# Side chains at the interface of a minibinder and a MutT/nudix protein

The starting design is a 92-residue minibinder that sets three helices against its target, a bacterial MutT/nudix family protein.

Target sequence: MKLKHLFFKTATLCIRKFQSLSGIKTLGARALILNESNQILLVKHTYQPHWHLPGGGVKKGESAQEALIRELKEEVGIIPNEEPQLFGIYLNTYMGINDYPVIFIIKNFSAEKAYSPEIEQMLWCDYGNLPERVSPGTQRRLDEFFSQKDRSDTW

Starting binder sequence: SEKIEKRWDEIFELFKILKILYKELEKEYPELKGMIKRLFKLIKELRKFKKKGEIYSSEANYALFEFFKILDYFVKEVRKLDKARKARKAAQ

The two are predicted to dock like this:
Amino acid sequence: MKLKHLFFKTATLCIRKFQSLSGIKTLGARALILNESNQILLVKHTYQPHWHLPGGGVKKGESAQEALIRELKEEVGIIPNEEPQLFGIYLNTYMGINDYPVIFIIKNFSAEKAYSPEIEQMLWCDYGNLPERVSPGTQRRLDEFFSQKDRSDTW
Amino acid sequence: SEKIEKRWDEIFELFKILKILYKELEKEYPELKGMIKRLFKLIKELRKFKKKGEIYSSEANYALFEFFKILDYFVKEVRKLDKARKARKAAQ
Repeated sequence: MKLKHLFFKTATLCIRKFQSLSGIKTLGARALILNESNQILLVKHTYQPHWHLPGGGVKKGESAQEALIRELKEEVGIIPNEEPQLFGIYLNTYMGINDYPVIFIIKNFSAEKAYSPEIEQMLWCDYGNLPERVSPGTQRRLDEFFSQKDRSDTW
Repeated sequence: SEKIEKRWDEIFELFKILKILYKELEKEYPELKGMIKRLFKLIKELRKFKKKGEIYSSEANYALFEFFKILDYFVKEVRKLDKARKARKAAQ
């Protein structure tokens, strides 16, 4: 038998068994970070194809703001000089998981050297000239922020 | 409860099968090495959470979310690569 066929069969069964579970919720914090030229910071990880907002999951004992500050320093070396402003909280349902991204705005920050082997690239982008593969949820948040589109409650 | 525990046991047995395939997948799809490495790192983390009795923790839930998201991307990318490889062979 071809190992590829075993992989796809196993992956399909794994997804089906996982989807039969219920009640899994996750909380994440990400940021719209604007520099003095009104450009937005996007990141691309080595393990997925899309550009997205920097940030990550909230750990036990952390607030969403604390998780954001930790992740920004670790991933992109950004240290907020002011309290991050809450932009929105969304529902993202994916494969039976309810994920809740909490999005903040940061305009005043310091930068330091950061090294994360899982960050393939960082890019300061103009809203009018975004890279080709921005994740759809990120695109919708940028549209809400820059084009004054009514804010959704879904990702 | 007991139903939920059985579903987790079944999922972890499937993870063992996926882990065995690691080296062969890297050989066949070197373009996707980053995804493959991340998937198996997450399986290792999830196994540690289960062993410690922490599979319902916030950290484990986030690792699960990340795992299945990357697994879905990986399946799609493999299909794209296979289609492109087949088309190139047919044009020869």

Binder helices 1 and 3 flank the target's N-terminal helix, meeting its hydrophobic Phe7, Phe8 and Phe18. Helix 3 also reaches the target's loops and strands, while helix 2 faces target Tyr47 and Glu118. All structures and binding effects here are computed predictions, not experimental measurements.

Each variant is built on the current lead and compared with it, beginning with the starting design.

## Y73M

Binder Tyr73, in helix 3, rests against target loop residues Gln48 and Pro49. True or false: the Y73M variant is predicted to bind less tightly than the current lead.

Prediction: False; binding is roughly equal. Methionine keeps the contact with Gln48 and gives up Pro49, suggesting that an aromatic ring is optional here.

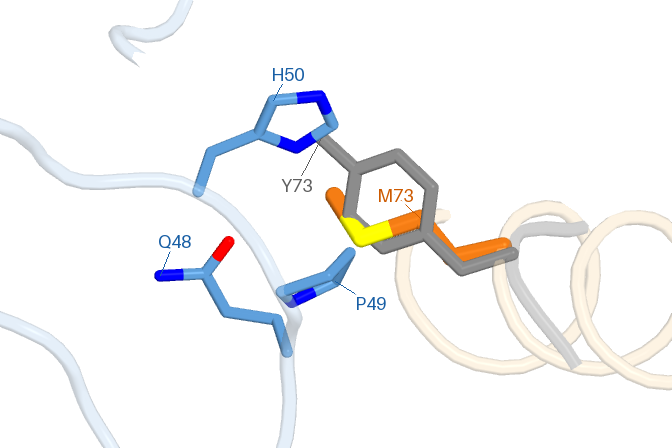
Y73M beside target Gln48, Pro49 and His50, with the old side chain gray, the new one orange and target residues blue. Dashes in these pictures mark polar contacts in a single prediction; some don't hold up in repeat predictions, and the text doesn't count them.

## K69Y

Binder Lys69, in helix 3, lies against target Tyr94. Does K69Y improve modelled binding?

Prediction: No, it is roughly neutral. The tyrosine touches target Gln48 as well as Tyr94, but binder Tyr73 and Asp72 lose their respective packing against those residues. The ring may simply take over from its neighbors.

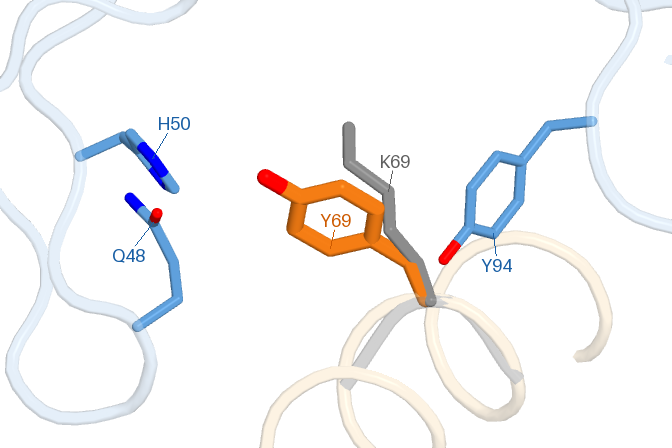
K69Y with target Gln48, His50 and Tyr94.

## F65L

Binder Phe65, in helix 3, meets target Ile97 and Asp99. Can you tell whether F65L is expected to make the binder less sticky toward the target?

Prediction: It stays about equally sticky. Leucine retains both partners and adds target Tyr94, so a somewhat smaller hydrophobic side chain seems an adequate substitute.

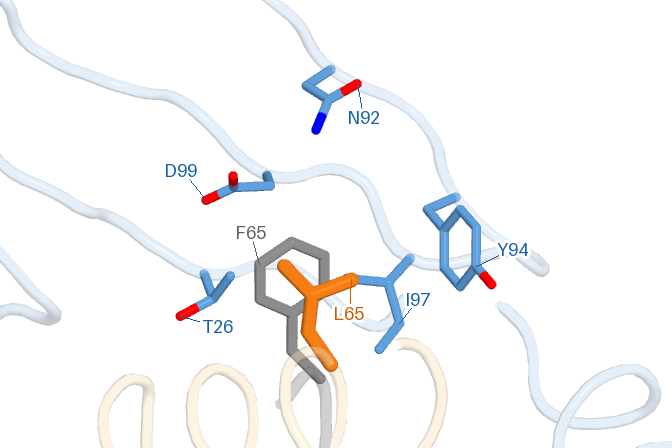
F65L with target Thr26, Asn92, Tyr94, Ile97 and Asp99.

## K69V

Return to binder Lys69 and its contact with target Tyr94. True or false: the K69V variant has weaker computed binding than the current lead.

Prediction: False; the two are about level. Valine still touches Tyr94. Since lysine, tyrosine and valine fare alike, the positive charge probably contributes little.

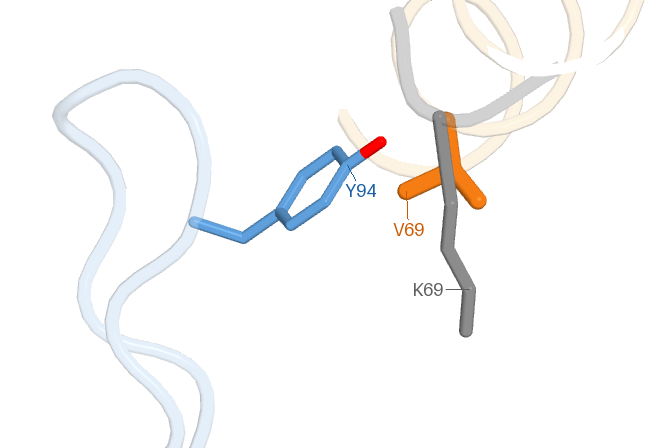
K69V beside target Tyr94.

## I70N

Binder Ile70, in helix 3, leans on target loop residue Tyr47. Does I70N improve predicted binding?

Prediction: No, it changes little. The polar asparagine stays against Tyr47, so this contact may not require a hydrophobic partner. In helix 1, binder Trp8 and Ile11 lose touch with target Leu21.

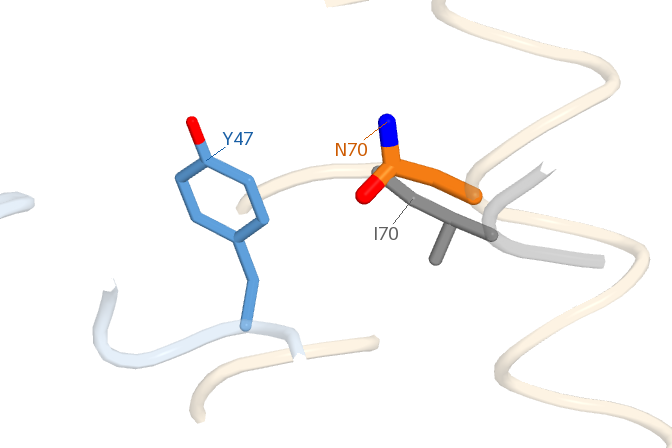
I70N beside target Tyr47.

## I70Y

Now the same binder isoleucine, next to target Tyr47, becomes aromatic. With I70Y, would you expect a less sticky binder?

Prediction: No, it is about as sticky. The tyrosine keeps the contact and adds a hydrogen bond to the backbone of Tyr47. That bond may only repay the cost of taking water away from the groups that form it.

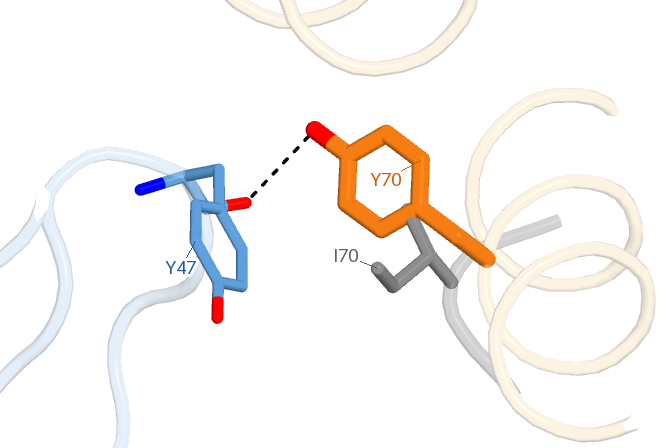
I70Y beside target Tyr47.

## E28H

Binder Glu28, in helix 1, forms a salt bridge with target Lys4. True or false: the E28H variant is modelled to bind less tightly than the current lead.

Prediction: False; binding is much the same. Histidine loses the bridge and finds no lasting target contact. Salt bridges often give little net benefit when water competes for the charges, which may apply here.

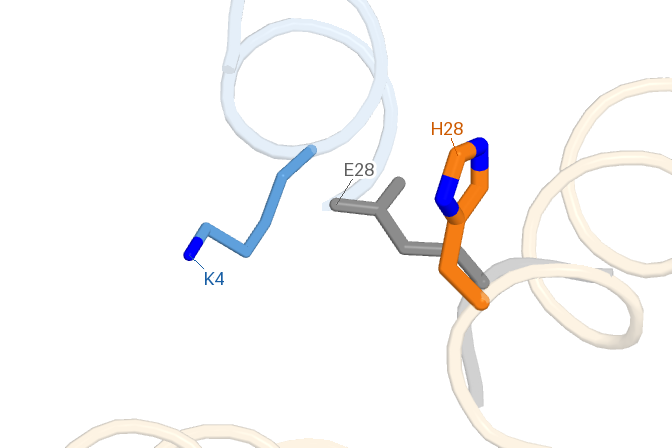
E28H with target Lys4.

## V75F

Binder Val75, in helix 3, touches Phe8 on the target's N-terminal helix. Does V75F improve computed binding?

Prediction: No, it is about neutral. Phenylalanine reaches target Ala11 as well as Phe8, while binder Ile11 parts from target Leu21. There appears to be room for a ring, but no net reward.

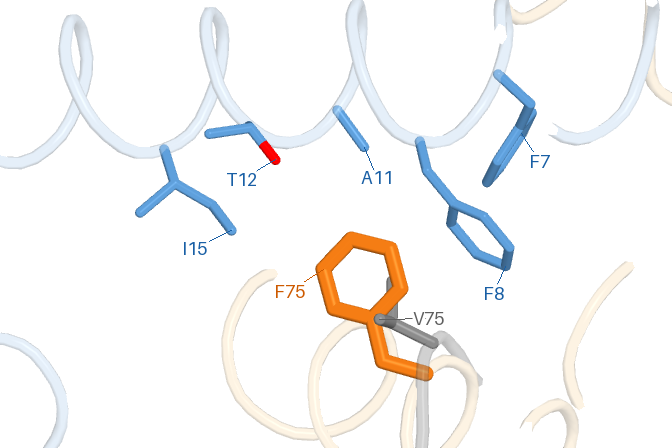
V75F among target Phe7, Phe8, Ala11, Thr12 and Ile15.

## L64Y

Binder Leu64, in helix 3, sits against target Phe18. Is L64Y predicted to leave the binder less sticky?

Prediction: No, about equally sticky. Tyrosine spans target Phe18, Leu21 and Ile24, but binder Trp8 loses Leu21 and binder Ile11 loses Phe18. Gains and losses may cancel, and the starting design remains the current lead.

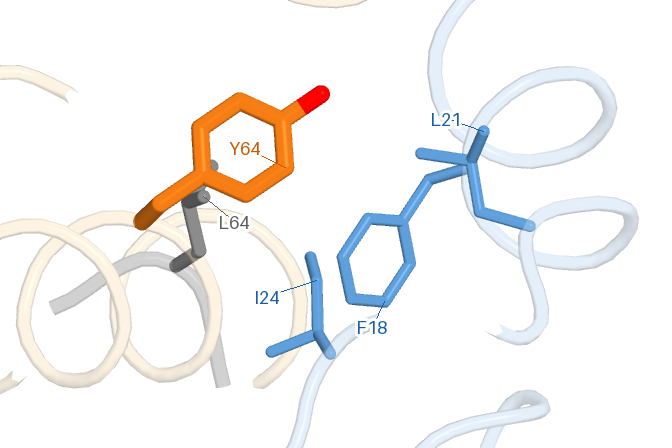
L64Y with target Phe18, Leu21 and Ile24.

## V78L

Binder Val78, in helix 3, contacts target Phe8. True or false: the V78L variant is expected to bind less tightly than the current lead.

Prediction: False; it binds more tightly, and V78L is carried forward. Leucine reaches both Phe7 and Phe8 of the target. Contacts along helix 1 also shift, with binder Leu14 gaining target Phe7 and Ala11. The longer side chain plausibly fits the aromatic patch better, and leucine generally suits a helix better than valine does.

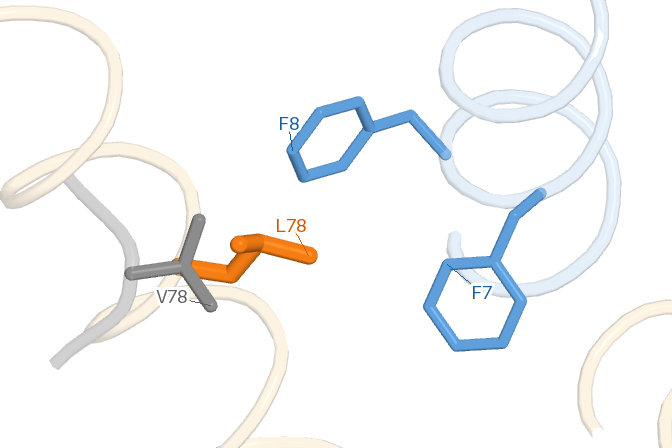
V78L with target Phe7 and Phe8.

## L25N

In the current lead, binder Leu25 of helix 1 only grazes target Lys4. Does L25N improve modelled binding?

Prediction: No, it makes binding far worse, so leucine stays. Asparagine just brushes target Leu3, while binder Leu14 loses target Phe7 and Ala11, and binder Ile17 loses Leu3. The direct contact hardly explains so large a drop. Leu25 may instead support the hydrophobic packing that positions helix 1, a job poorly suited to a polar amide.

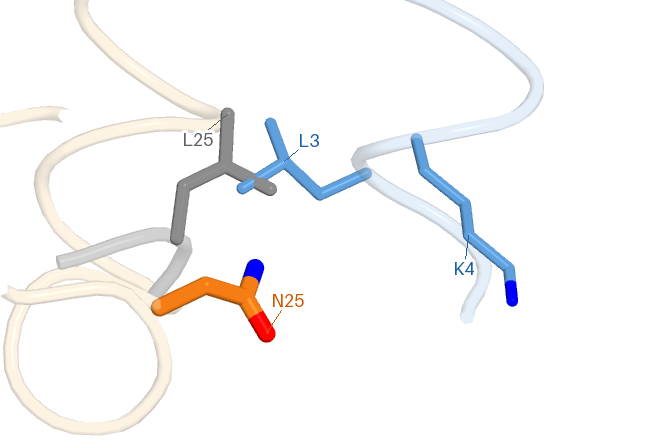
L25N with target Leu3 and Lys4.

## F65A

Binder Phe65 now lies against target Thr26, Tyr94, Ile97 and Asp99. Can you tell whether F65A makes the modelled binder less sticky?

Prediction: It becomes stickier, and F65A joins V78L in the current lead. Alanine keeps only Ile97, so the contacts do not explain the gain. Perhaps a bulky hydrophobic group crowds this partly polar surface or shields Asp99 from water. Leucine, neutral in the starting design, may still have been too large to bring relief.

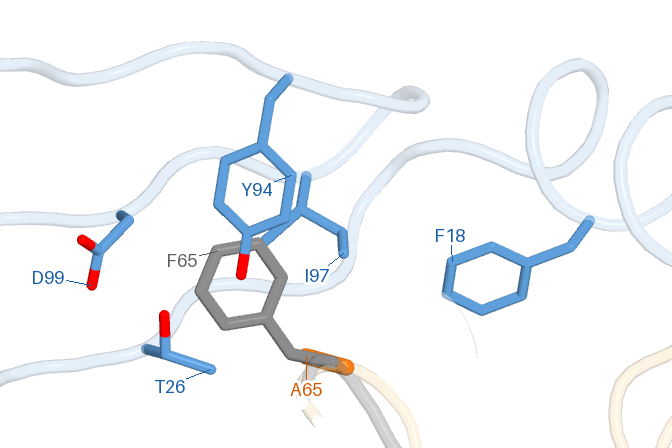
F65A with target Phe18, Thr26, Tyr94, Ile97 and Asp99.

## Y73R

Binder Tyr73 touches target Gln48 in the current lead. True or false: the Y73R variant has weaker predicted binding than that lead.

Prediction: True, it binds less tightly and is set aside. Arginine still meets Gln48, so no lost contact accounts for the drop. Because uncharged methionine is tolerated, the positive charge is a reasonable suspect, possibly through repulsion from nearby target Arg133.

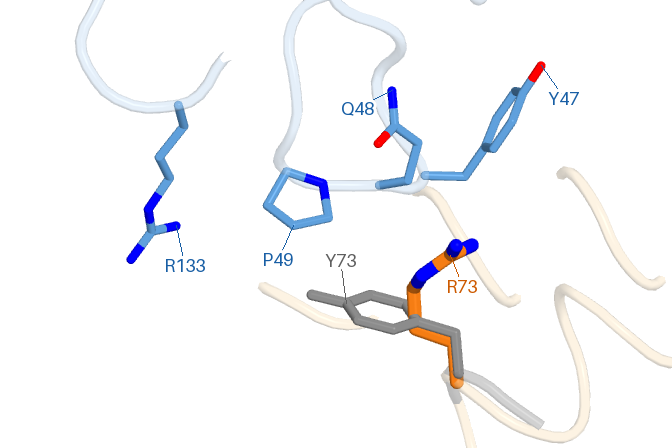
Y73R with target Tyr47, Gln48, Pro49 and Arg133.

## I70L

Binder Ile70 still rests on target Tyr47. Does I70L, which moves the branch point of the side chain, improve computed binding?

Prediction: No, it is roughly neutral. Leucine makes only glancing contact with Tyr47. Taken with the asparagine and tyrosine variants, this suggests that the exact fit at position 70 matters little.

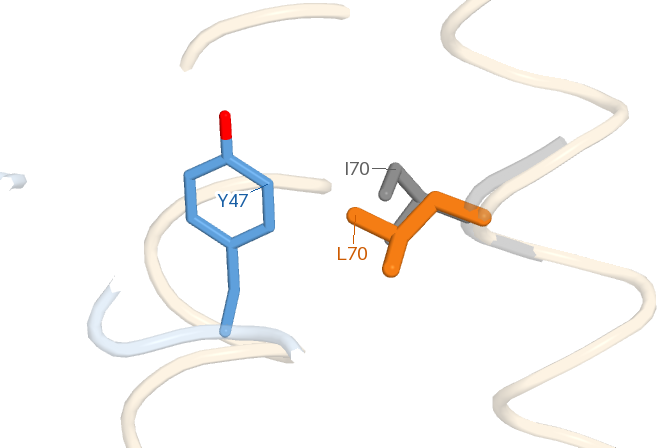
I70L beside target Tyr47.

## R38G

Binder Arg38, in helix 2, lies against target Tyr47 and Glu118 and forms a salt bridge with the latter. With R38G, is the binder expected to become less sticky?

Prediction: Yes, less sticky, so arginine stays. Glycine loses the bridge and scarcely reaches Tyr47. Those losses probably explain the decline, although glycine's flexibility could also destabilize the helix.

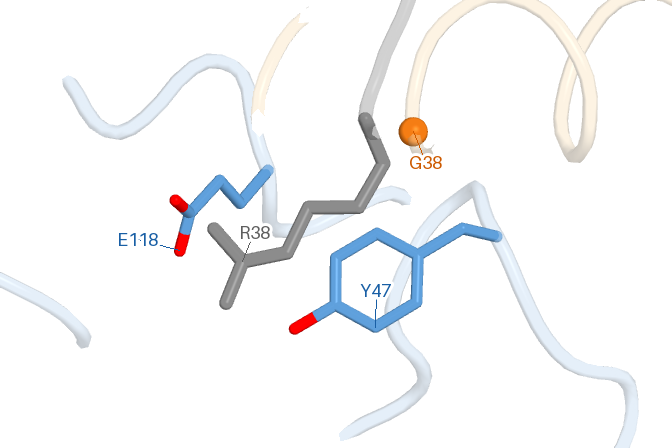
R38G with target Tyr47 and Glu118.

## E59D

Binder Glu59, in helix 3, touches target loop residue Lys60 and hydrogen-bonds to its backbone. True or false: the E59D variant is computed to bind less tightly than the current lead.

Prediction: False; it binds more tightly, and E59D is carried forward. Aspartate makes the same contacts, which leaves the improvement unexplained. One possibility is that a shorter side chain gives up less freedom of motion when it forms the hydrogen bond.

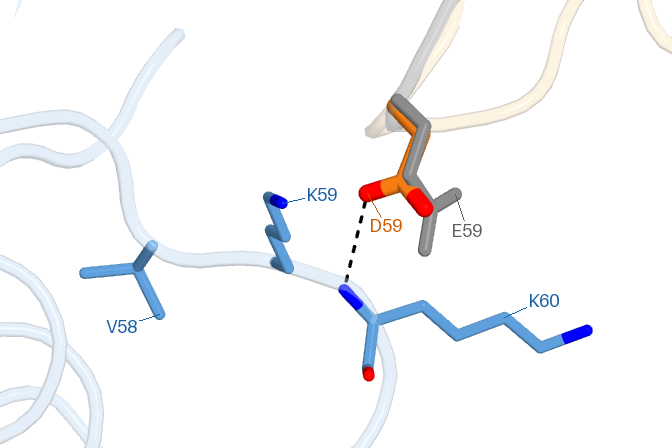
E59D with target Val58, Lys59 and Lys60.

## R38D

Binder Arg38 continues to touch target Tyr47 and pair with target Glu118. Does R38D improve predicted binding?

Prediction: No, it makes binding far worse, and the variant is dropped. Aspartate has no stable target contact. Binder Met35 also loses Tyr47, binder Lys41 loses its bridge to Glu118, and binder Asp59 loses its hydrogen bond to target Lys60. A negative charge likely repels Glu118, which would explain why reversing the charge costs more than removing it.

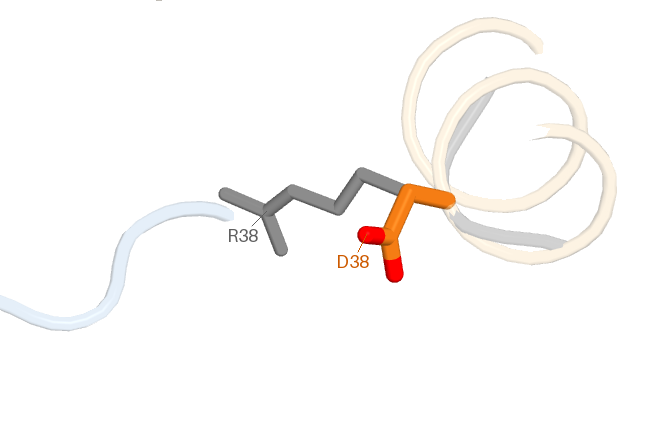
R38D, with the old binder laid onto the new pose and no target residue close enough to be drawn.

## E28N

Binder Glu28 still forms its salt bridge with target Lys4. Would you expect E28N to make the binder less sticky?

Prediction: No, it is about equally sticky, and the current lead stands. Asparagine, like histidine, has no persistent target contact, again suggesting that this bridge is dispensable.

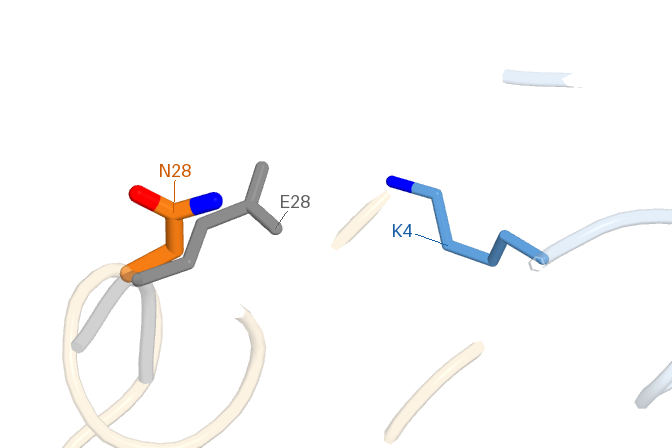
E28N with target Lys4.

## V78L+F65A+E59D

The best design overall carries V78L+F65A+E59D. It is predicted to bind far better than the starting design, and its interface is modelled with confidence.

Final binder sequence: SEKIEKRWDEIFELFKILKILYKELEKEYPELKGMIKRLFKLIKELRKFKKKGEIYSSDANYALAEFFKILDYFVKELRKLDKARKARKAAQ

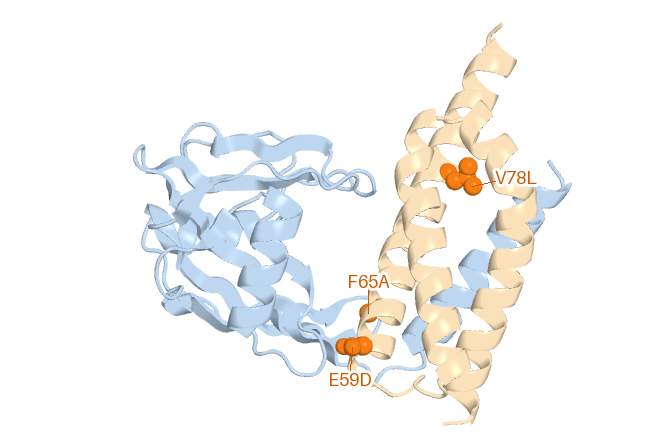
The whole final complex, with the target pale blue, the binder pale orange and the side chains of V78L+F65A+E59D as orange spheres.

## What this target wants from a binder

The predictions favor hydrophobic side chains along the target's N-terminal helix. Binder Leu14, Ile17, Leu18, Leu21, Phe68, Leu71 and Phe74 line that surface, though no variant tests them. Leucine is preferred to valine at binder position 78 and strongly preferred to asparagine at 25. Leu78 shows no steady target contact in the final model, so its benefit may be partly indirect.

Toward the target's strands and loops, the predictions favor a small alanine at binder position 65, a short acidic aspartate at 59 for the backbone of target Lys60, and a positive arginine at 38 for target Glu118 and Tyr47. Binder position 73 accepts uncharged tyrosine or methionine, while 28, 64, 69, 70 and 75 tolerate the mutations tried without clear gain.

The predictions argue against glycine and especially aspartate at binder position 38, asparagine at 25 and arginine at 73. They also give no general reward for bulk: new aromatic rings at 64, 69, 70 or 75 add local contacts yet leave computed binding about the same.